Q: The target is the bacterial molybdopterin synthase sulfur carrier subunit: MKIKLLGFGIVREIFGNQSIEIDVDEGLTVSGLRGVLETKYPKMMSLKSYMIALDEEYADENQEISNLHEIAVIPPVSGG

The starting binder is a nanobody: EVQLVESGGGLVQPGGSLRLSCAASGFTNDASNESWVRQAPGKGLEWIGRIGLSGRIDYNPSLESLVTISRDNSKNTLYLQMNSLRAEDTATYYCARRVFGAENGGRPMDYWGQGTTVTVSS

The predicted pose of the binder on its target:
């Protein structure tokens, strides 16, 4: 399935775009998506804690992703 | 610190139009949704519409023909255009922002303005 990911802050710079589209297996979980992202974009591993939101709600790691979700990748907010 | 300030309310005749503004200051995070909500005297809160994280605008279906939401990013200002106003549109109008970010302990933070009052009367 094709999914669209919205990037915010530094994540936009890592993606090279405001959003990216990737192909993933059906049944992929949020934790699985983190693995896919960190493989495709190694700089994501340097973020200490980034959040994934599905339809504007923070998602559980075991939650399944669908192509109907609006998926947001939200970096930690830098101080100051 | 962070602040939302609504303006543009006032007295308007039935059938008239009005544009409300919500000026935001002090926000450094670009991961937020922004909403308009109203409360008629003696009534509960009624959702009008929002701009989501993707920039998609969604409206309350009962109000969709009467309102338009827009944003001017250069001014960090959210707008609500209202047309064909009726007495039942008399309310205090609030803007709200829900901010997403890991700094907030993994929970979104909600911010509200003080509201601006619209009175529709002949």
């Amino acid at each position: 399935m094709k999914i669209k990911l919205l990037g915010f802050g530094i994540v936009r710079e890592i993606f090279g775009n405001q959003s990216i589209e990737i192909d993933v297996d059906e049944g992929l979980t949020v934790s699985g998506l983190r693995g896919v992202l960190e493989t495709k974009y190694p700089k994501m591993m340097s973020l200490k804690s980034y959040m994934i939101a599905l339809d504007e709600e923070y998602a559980d790691e075991n939650q399944e992703i669908s192509n109907l979700h609006e998926i947001a990748v939200i970096p930690p907010v830098s101080g100051g | 610190e962070v602040q939302l300030v609504e303006s543009g309310g006032g007295l308007v005749q039935p059938g008239g139009s009005l544009r409300l503004s919500c000026a935001a200051s002090g926000f450094t995070n670009d991961a937020s949704n922004e909403s308009w909500v109203r409360q008629a005297p003696g009534k509960g809160l009624e959702w009008i519409g929002r701009i989501g994280l993707s920039g998609r605008i969604d409206y309350n279906p009962s109000l969709e023909s009467l309102v338009t939401i827009s944003r001017d990013n250069s001014k960090n200002t959210l707008y609500l255009q209202m047309n064909s106003l009726r007495a039942e549109d008399t309310a205090t109008y609030y803007c709200a922002r829900r901010v997403f970010g890991a700094e907030n302990g993994g929970r979104p933070m909600d911010y509200w303005g003080q509201g601006t009052t619209v009175t529709v009367s002949s």

Where do they meet?

A: Every structure and outcome here is computed, not measured. Numbering runs sequentially along each chain, without an antibody scheme.

In the binder's CDR1 loop, D30 lies against target F8, hydrogen-bonds to the G9 backbone and forms a salt bridge with R12. Binder A31 touches target F8 and I74. Around target E56, the binder supplies a hydrogen bond from N33 and, from CDR2, a salt bridge from R50 and a backbone hydrogen bond from L53. In CDR3, F100 rests on target E56, Y58 and I74, while binder G101 and P108 also meet Y58.

Each step compares a variant with the incumbent, the best design so far.

Q: True or false: with P108L, the binder no longer binds as well as the starting design.

A: False; it is predicted to bind about as well. Leucine at this CDR3 position leans on target Y58, as proline does, and finds no new partner. The starting design remains the incumbent.

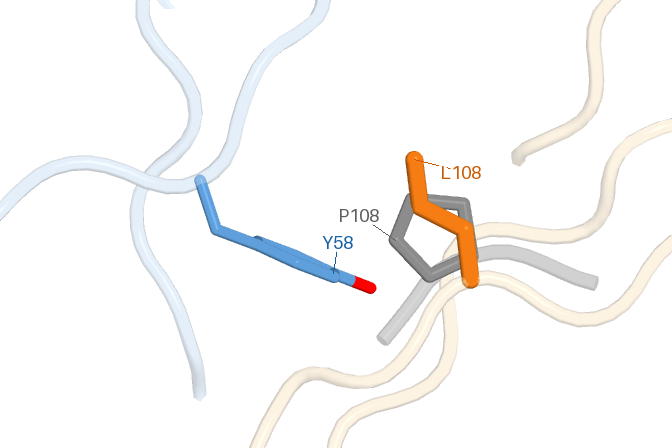
P108L beside target Y58, with the old side chain gray, the new one orange and target residues blue. Here and below, any dashes link polar atoms that lie close in one sampled model; some don't hold up in repeat predictions, and the text doesn't count them.

Q: Is F100N favourable or unfavourable for binding?

A: Unfavourable, by prediction. Phenylalanine spans target E56, Y58 and I74, and a small polar amide probably cannot cover that surface. The variant has no reliable placement, so its contacts are unknown.

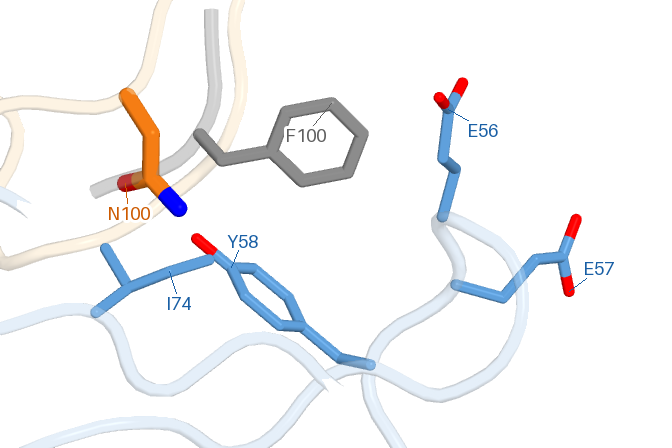
F100N laid onto the earlier design's pose, with target E56, E57, Y58 and I74.

Q: For G52S, which way does binding move, if at all?

A: There is no clear predicted change. Glycine in CDR2 only grazes target E56, and serine only grazes E56 and E70. Binder R56 gains a salt bridge with target E70, but the incumbent stays.

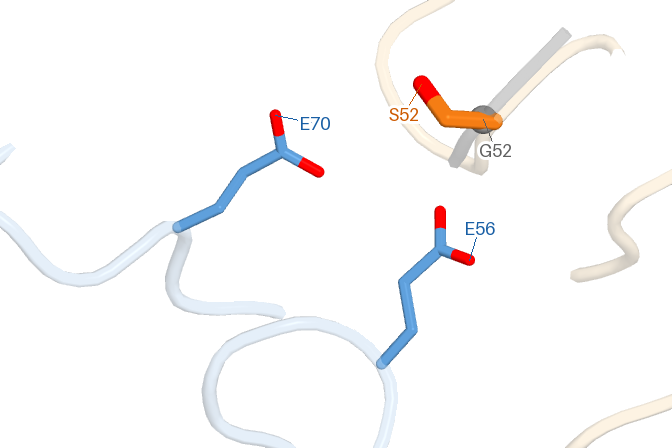
G52S with target E56 and E70.

Q: True or false: G52R+N104L strengthens binding.

A: True, predicted binding improves, and this becomes the incumbent. Unlike glycine, arginine lies along target E56 and forms a salt bridge with E70, a plausible fit for this acidic patch. In CDR3, L104 brushes target V77, where asparagine has no lasting contact. Binder A102 also gains target Y50 and M51, and binder E103 gains P76. Neither replacement can be credited alone.

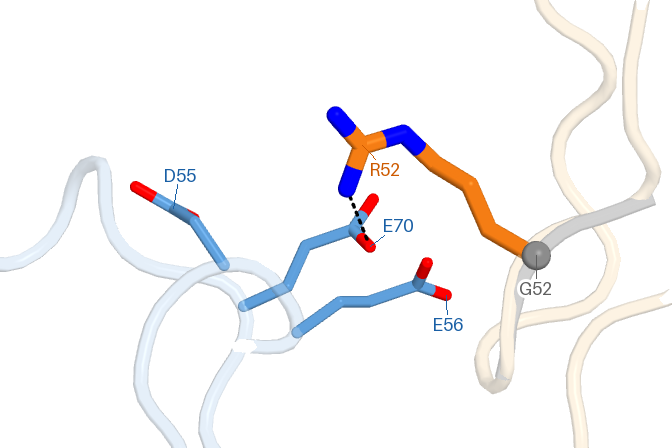
G52R with target D55, E56 and E70.

Q: If A31H+P108V goes in, is the complex more or less stable?

A: Far less stable, as modelled. In the incumbent, A31 touches target F8 and P108 touches target Y58; the variant cannot be placed with confidence. Histidine may be too large beside F8, but the valine could contribute too.

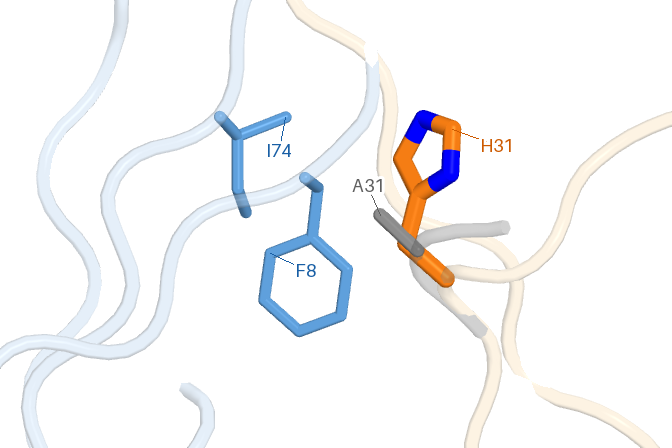
A31H with target F8 and I74.

Q: True or false: with E103D, the binder falls behind the incumbent.

A: False; it is predicted to bind better, and the replacement is carried forward. Aspartate keeps glutamate's contacts with target P76 and V77, and adds hydrogen bonds to the V77 and S78 backbone and the S78 side chain. The charge is the same, so the shorter reach probably positions the carboxylate better. Binder N29 also picks up target V77, and binder A102 picks up P75.

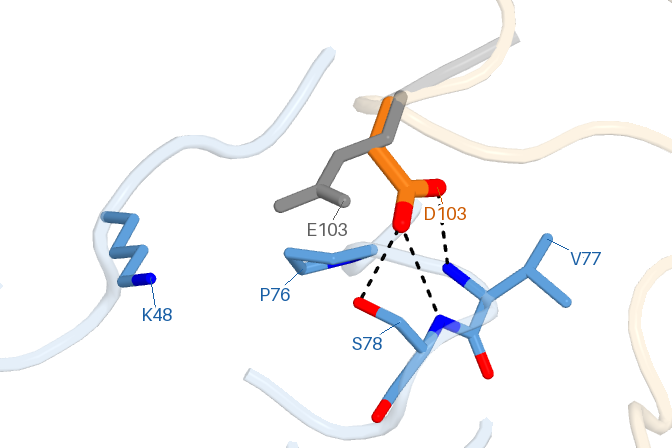
E103D with target K48, P76, V77 and S78.

Q: Is N33V+L104P favourable or unfavourable?

A: Strongly unfavourable in the prediction. Valine still touches target E56 but lacks the amide that lets N33 hydrogen-bond to it. Proline shifts position 104 from target V77 to P76. Despite new contacts elsewhere, binder R56 loses its salt bridge with target E70, and binder A102 leaves S49 and Y50. Either replacement could be responsible.

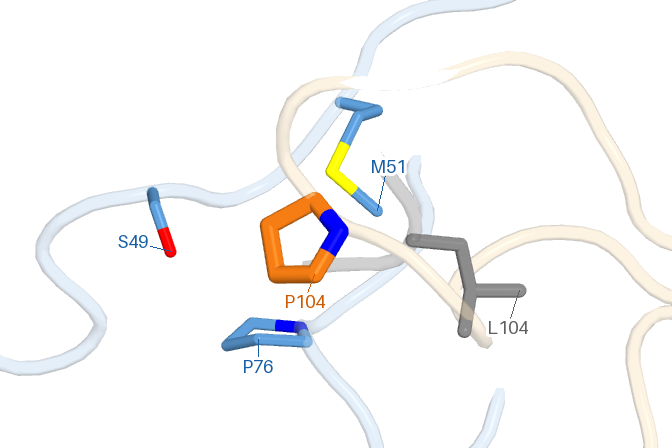
L104P, with the old binder laid onto the new pose, beside target S49, M51 and P76.

Q: Which direction does binding take with D30E+G101P?

A: Sharply downward, as computed. D30 engages target F8, G9 and R12, whereas the longer glutamate merely skims V77, so keeping the charge does not keep the contacts here. P101 retains glycine's backbone hydrogen bond to target Y58, but neighbouring A102 loses its backbone bond with target P75. The cost may come from both loops.

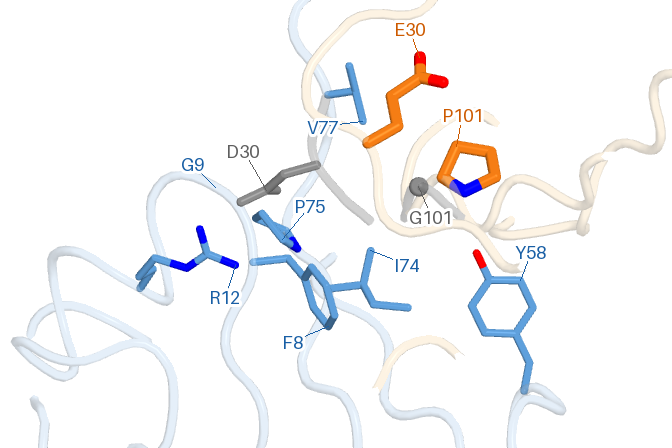
D30E+G101P with target F8, G9, R12, Y58, I74, P75 and V77.

Q: True or false: N29D+G101V strengthens binding.

A: False; predicted binding gets weaker. N29 in CDR1 touches target V77, while aspartate has no steady partner. V101 keeps the backbone bond to target Y58 and reaches V77, but binder A102 loses packing against S49, P75 and P76. A branched residue may displace the loop, though the pair leaves that unresolved.

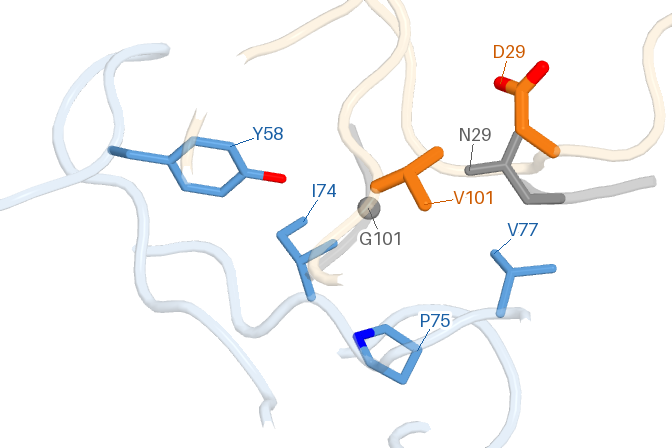
N29D+G101V with target Y58, I74, P75 and V77.

Q: Would F100R make the complex more or less stable?

A: Much less stable, by prediction, with no trustworthy pose. Target E56 might seem to invite a positive charge, but the phenylalanine also covers target Y58 and I74. As with asparagine, a polar side chain seems a poor substitute for the ring.

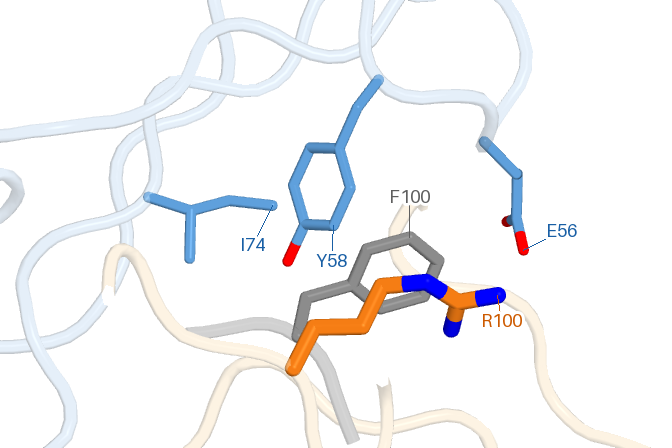
F100R with target E56, Y58 and I74.

Q: True or false: with F100Y+D103G, the binder no longer matches the incumbent.

A: True, it is expected to bind less well. Tyrosine preserves the ring's contacts and adds a hydrogen bond to the target's E56 backbone. Glycine gives up all of D103's contacts with target P76, V77 and S78, and binder A102 and L104 lose packing too. That makes glycine the likelier cause, although tyrosine is not assessed alone.

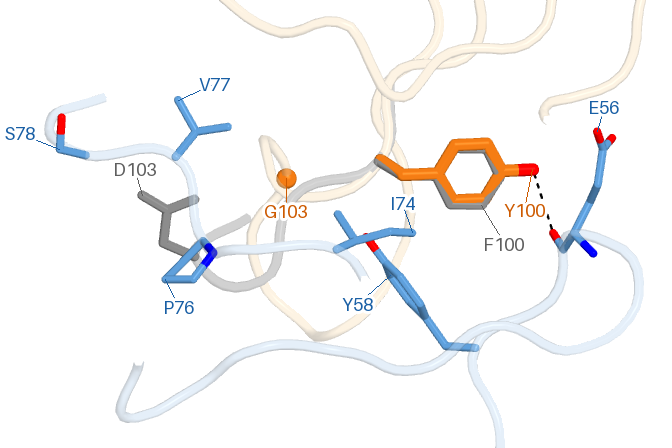
F100Y+D103G with target E56, Y58, I74, P76, V77 and S78.

Q: Is A102P favourable or unfavourable?

A: Unfavourable, as modelled. This CDR3 alanine nestles among target S49, Y50, M51, P75 and P76, with a backbone-to-backbone hydrogen bond to P75. Proline gains I74 but loses S49, Y50 and that bond, plausibly because it has no backbone NH to donate.

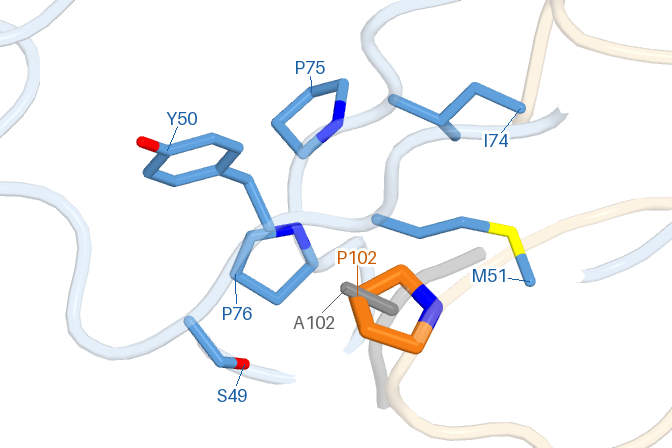
A102P with target S49, Y50, M51, I74, P75 and P76.

Q: And which way does binding go with N29F+A102P?

A: Downward in the prediction. Phenylalanine loses N29's contact with target V77 and settles on nothing else. P102 keeps target S49 this time but again lacks Y50 and the bond to P75. Proline alone already lowers the ranking, so phenylalanine's share is unclear.

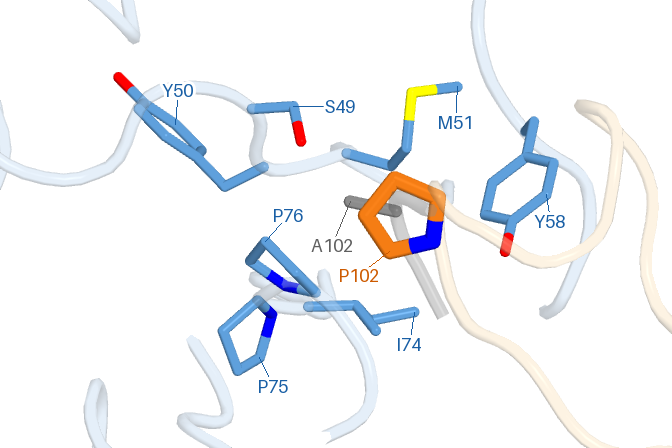
A102P with target S49, Y50, M51, Y58, I74, P75 and P76.

Q: True or false: A102F strengthens binding.

A: False; computed binding weakens. Phenylalanine leaves alanine's niche, touching target V77 and making a backbone hydrogen bond to Y58 instead. Binder D103 loses target P76 and its bond to the V77 backbone, and binder L104 loses V77. The ring seems too bulky to fit without rearranging the loop.

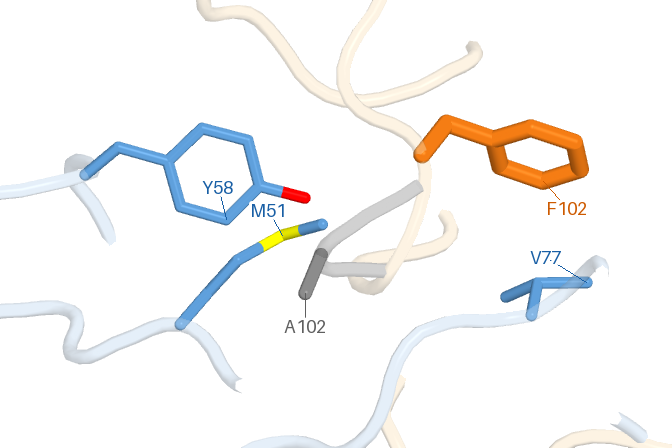
A102F, with the old binder laid onto the new pose, beside target M51, Y58 and V77.

Q: With R56K+D103Y, is the complex more or less stable?

A: Far less stable, by prediction. Lysine in CDR2 stays positive but hardly reaches target E70, arginine's salt-bridge partner. Tyrosine trades D103's hydrogen bonds for a glancing contact with target V77, and binder A102 loses its bond to P75. Both polar anchors go together, so their costs cannot be separated.

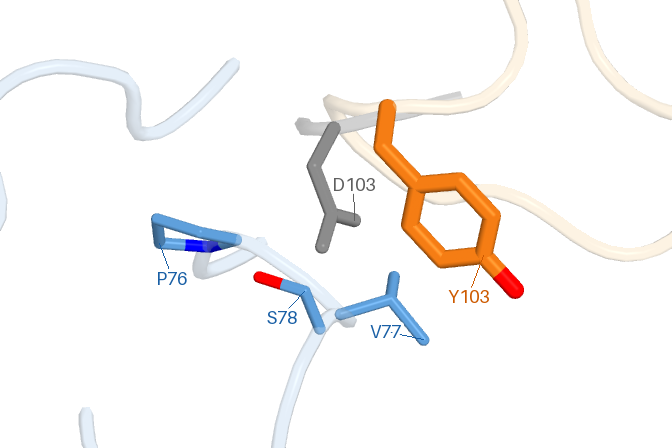
D103Y with target P76, V77 and S78.

Q: True or false: with L53Y, the binder no longer binds as well as the incumbent.

A: True, it is predicted to bind less well. Tyrosine keeps leucine's contacts with target F8 and E56 and adds L6 and A72, but the backbone bond to E56 disappears. Binder R50 loses its salt bridge to E56, and binder R52 switches its bridge from E70 to E56. The extra bulk apparently disturbs this polar network.

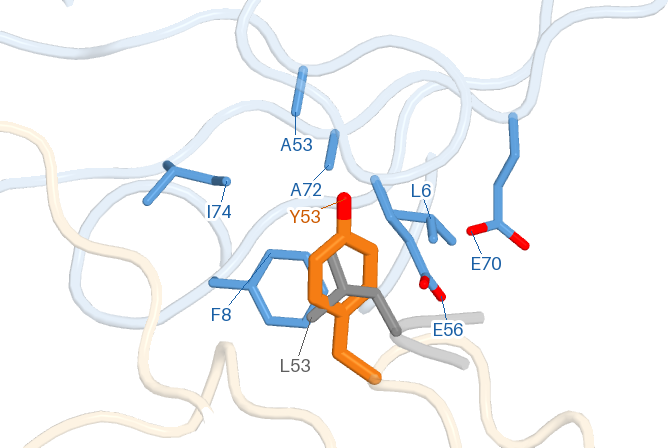
L53Y with target L6, F8, A53, E56, E70, A72 and I74.

Q: Is A31Y+A102Q favourable or unfavourable?

A: Strongly unfavourable, as modelled. In the incumbent, A31 rests on target F8 and A102 fills the niche by target M51 and P75. The variant has no dependable pose, so its contacts cannot explain the drop. Crowding is plausible, since every variant that enlarges either alanine ranks lower, but the share of each replacement is unknown.

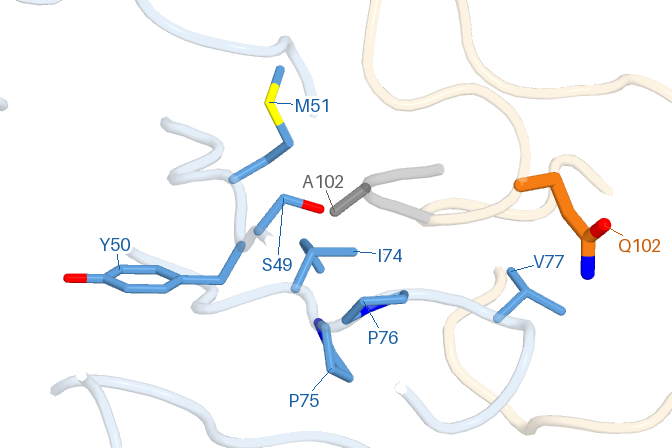
A102Q laid onto the earlier design's pose, with target S49, Y50, M51, I74, P75, P76 and V77.

Q: For L53N, which way does binding move, if at all?

A: Steeply downward, as computed. Asparagine keeps leucine's contacts and adds a hydrogen bond to target E56, while binder R52 gains a salt bridge with target D55. Yet E56 loses its bridge from binder R50 and its packing with binder N33, as it does with tyrosine. Leucine may also suit the nonpolar target F8 better, but the contacts do not fully explain so large a drop.

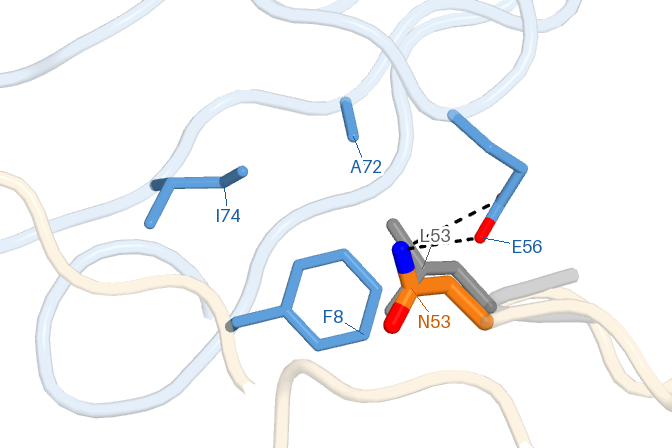
L53N with target F8, E56, A72 and I74.

Q: True or false: P108M strengthens binding.

A: True, predicted binding improves, and this becomes the incumbent. Methionine keeps proline's contact with target Y58 and extends to E57. Binder R107 gains a backbone hydrogen bond to Y58, while binder N29 lets go of target V77. Leucine here touches only Y58 and looks neutral, albeit in the starting design, so methionine's longer, unbranched chain may be what helps.

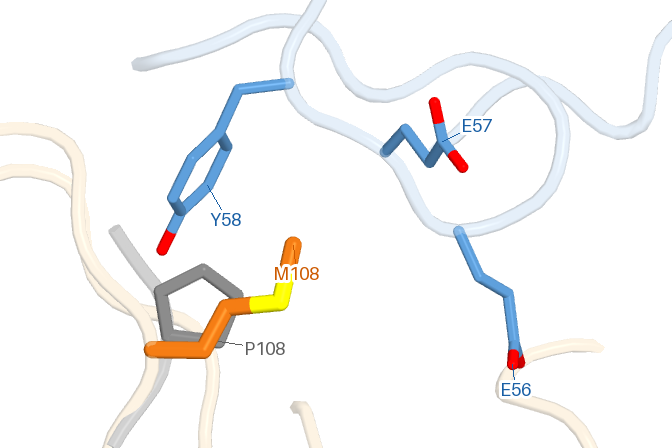
P108M with target E56, E57 and Y58.

Q: Which design ranks highest overall?

A: The one carrying G52R+E103D+N104L+P108M, which is predicted to bind far better than the starting design and has a confidently modelled interface. Its sequence is: EVQLVESGGGLVQPGGSLRLSCAASGFTNDASNESWVRQAPGKGLEWIGRIRLSGRIDYNPSLESLVTISRDNSKNTLYLQMNSLRAEDTATYYCARRVFGADLGGRMMDYWGQGTTVTVSS

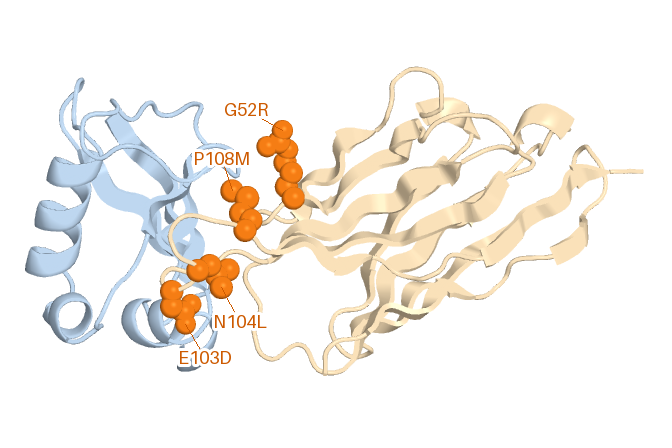
The whole final complex, with the target pale blue, the binder pale orange and the side chains that differ from the start as orange spheres.

Q: What does this target want from a binder?

A: The predictions favour arginines at binder positions 50, 52 and 56 facing the target's acidic E56 and E70, supported by a hydrogen-bonding asparagine at 33. Around target F8, they favour leucine at 53, a small alanine at 31 and an aspartate at 30 that pairs with target R12.

In CDR3, they favour a phenylalanine ring at 100 over target Y58 and I74, then glycine and alanine at 101 and 102, whose backbones bond to the target. A short aspartate at 103 hydrogen-bonds to target V77 and S78, leucine at 104 rests on V77, and methionine at 108 spans target E57 and Y58.

They disfavour asparagine or arginine at 100, bulk or proline at 102, and tyrosine or asparagine at 53. Larger residues at 31 and 101 also look risky, though that evidence comes only from paired replacements. A new contact is no promise of better predicted binding when it costs the neighbouring residues theirs.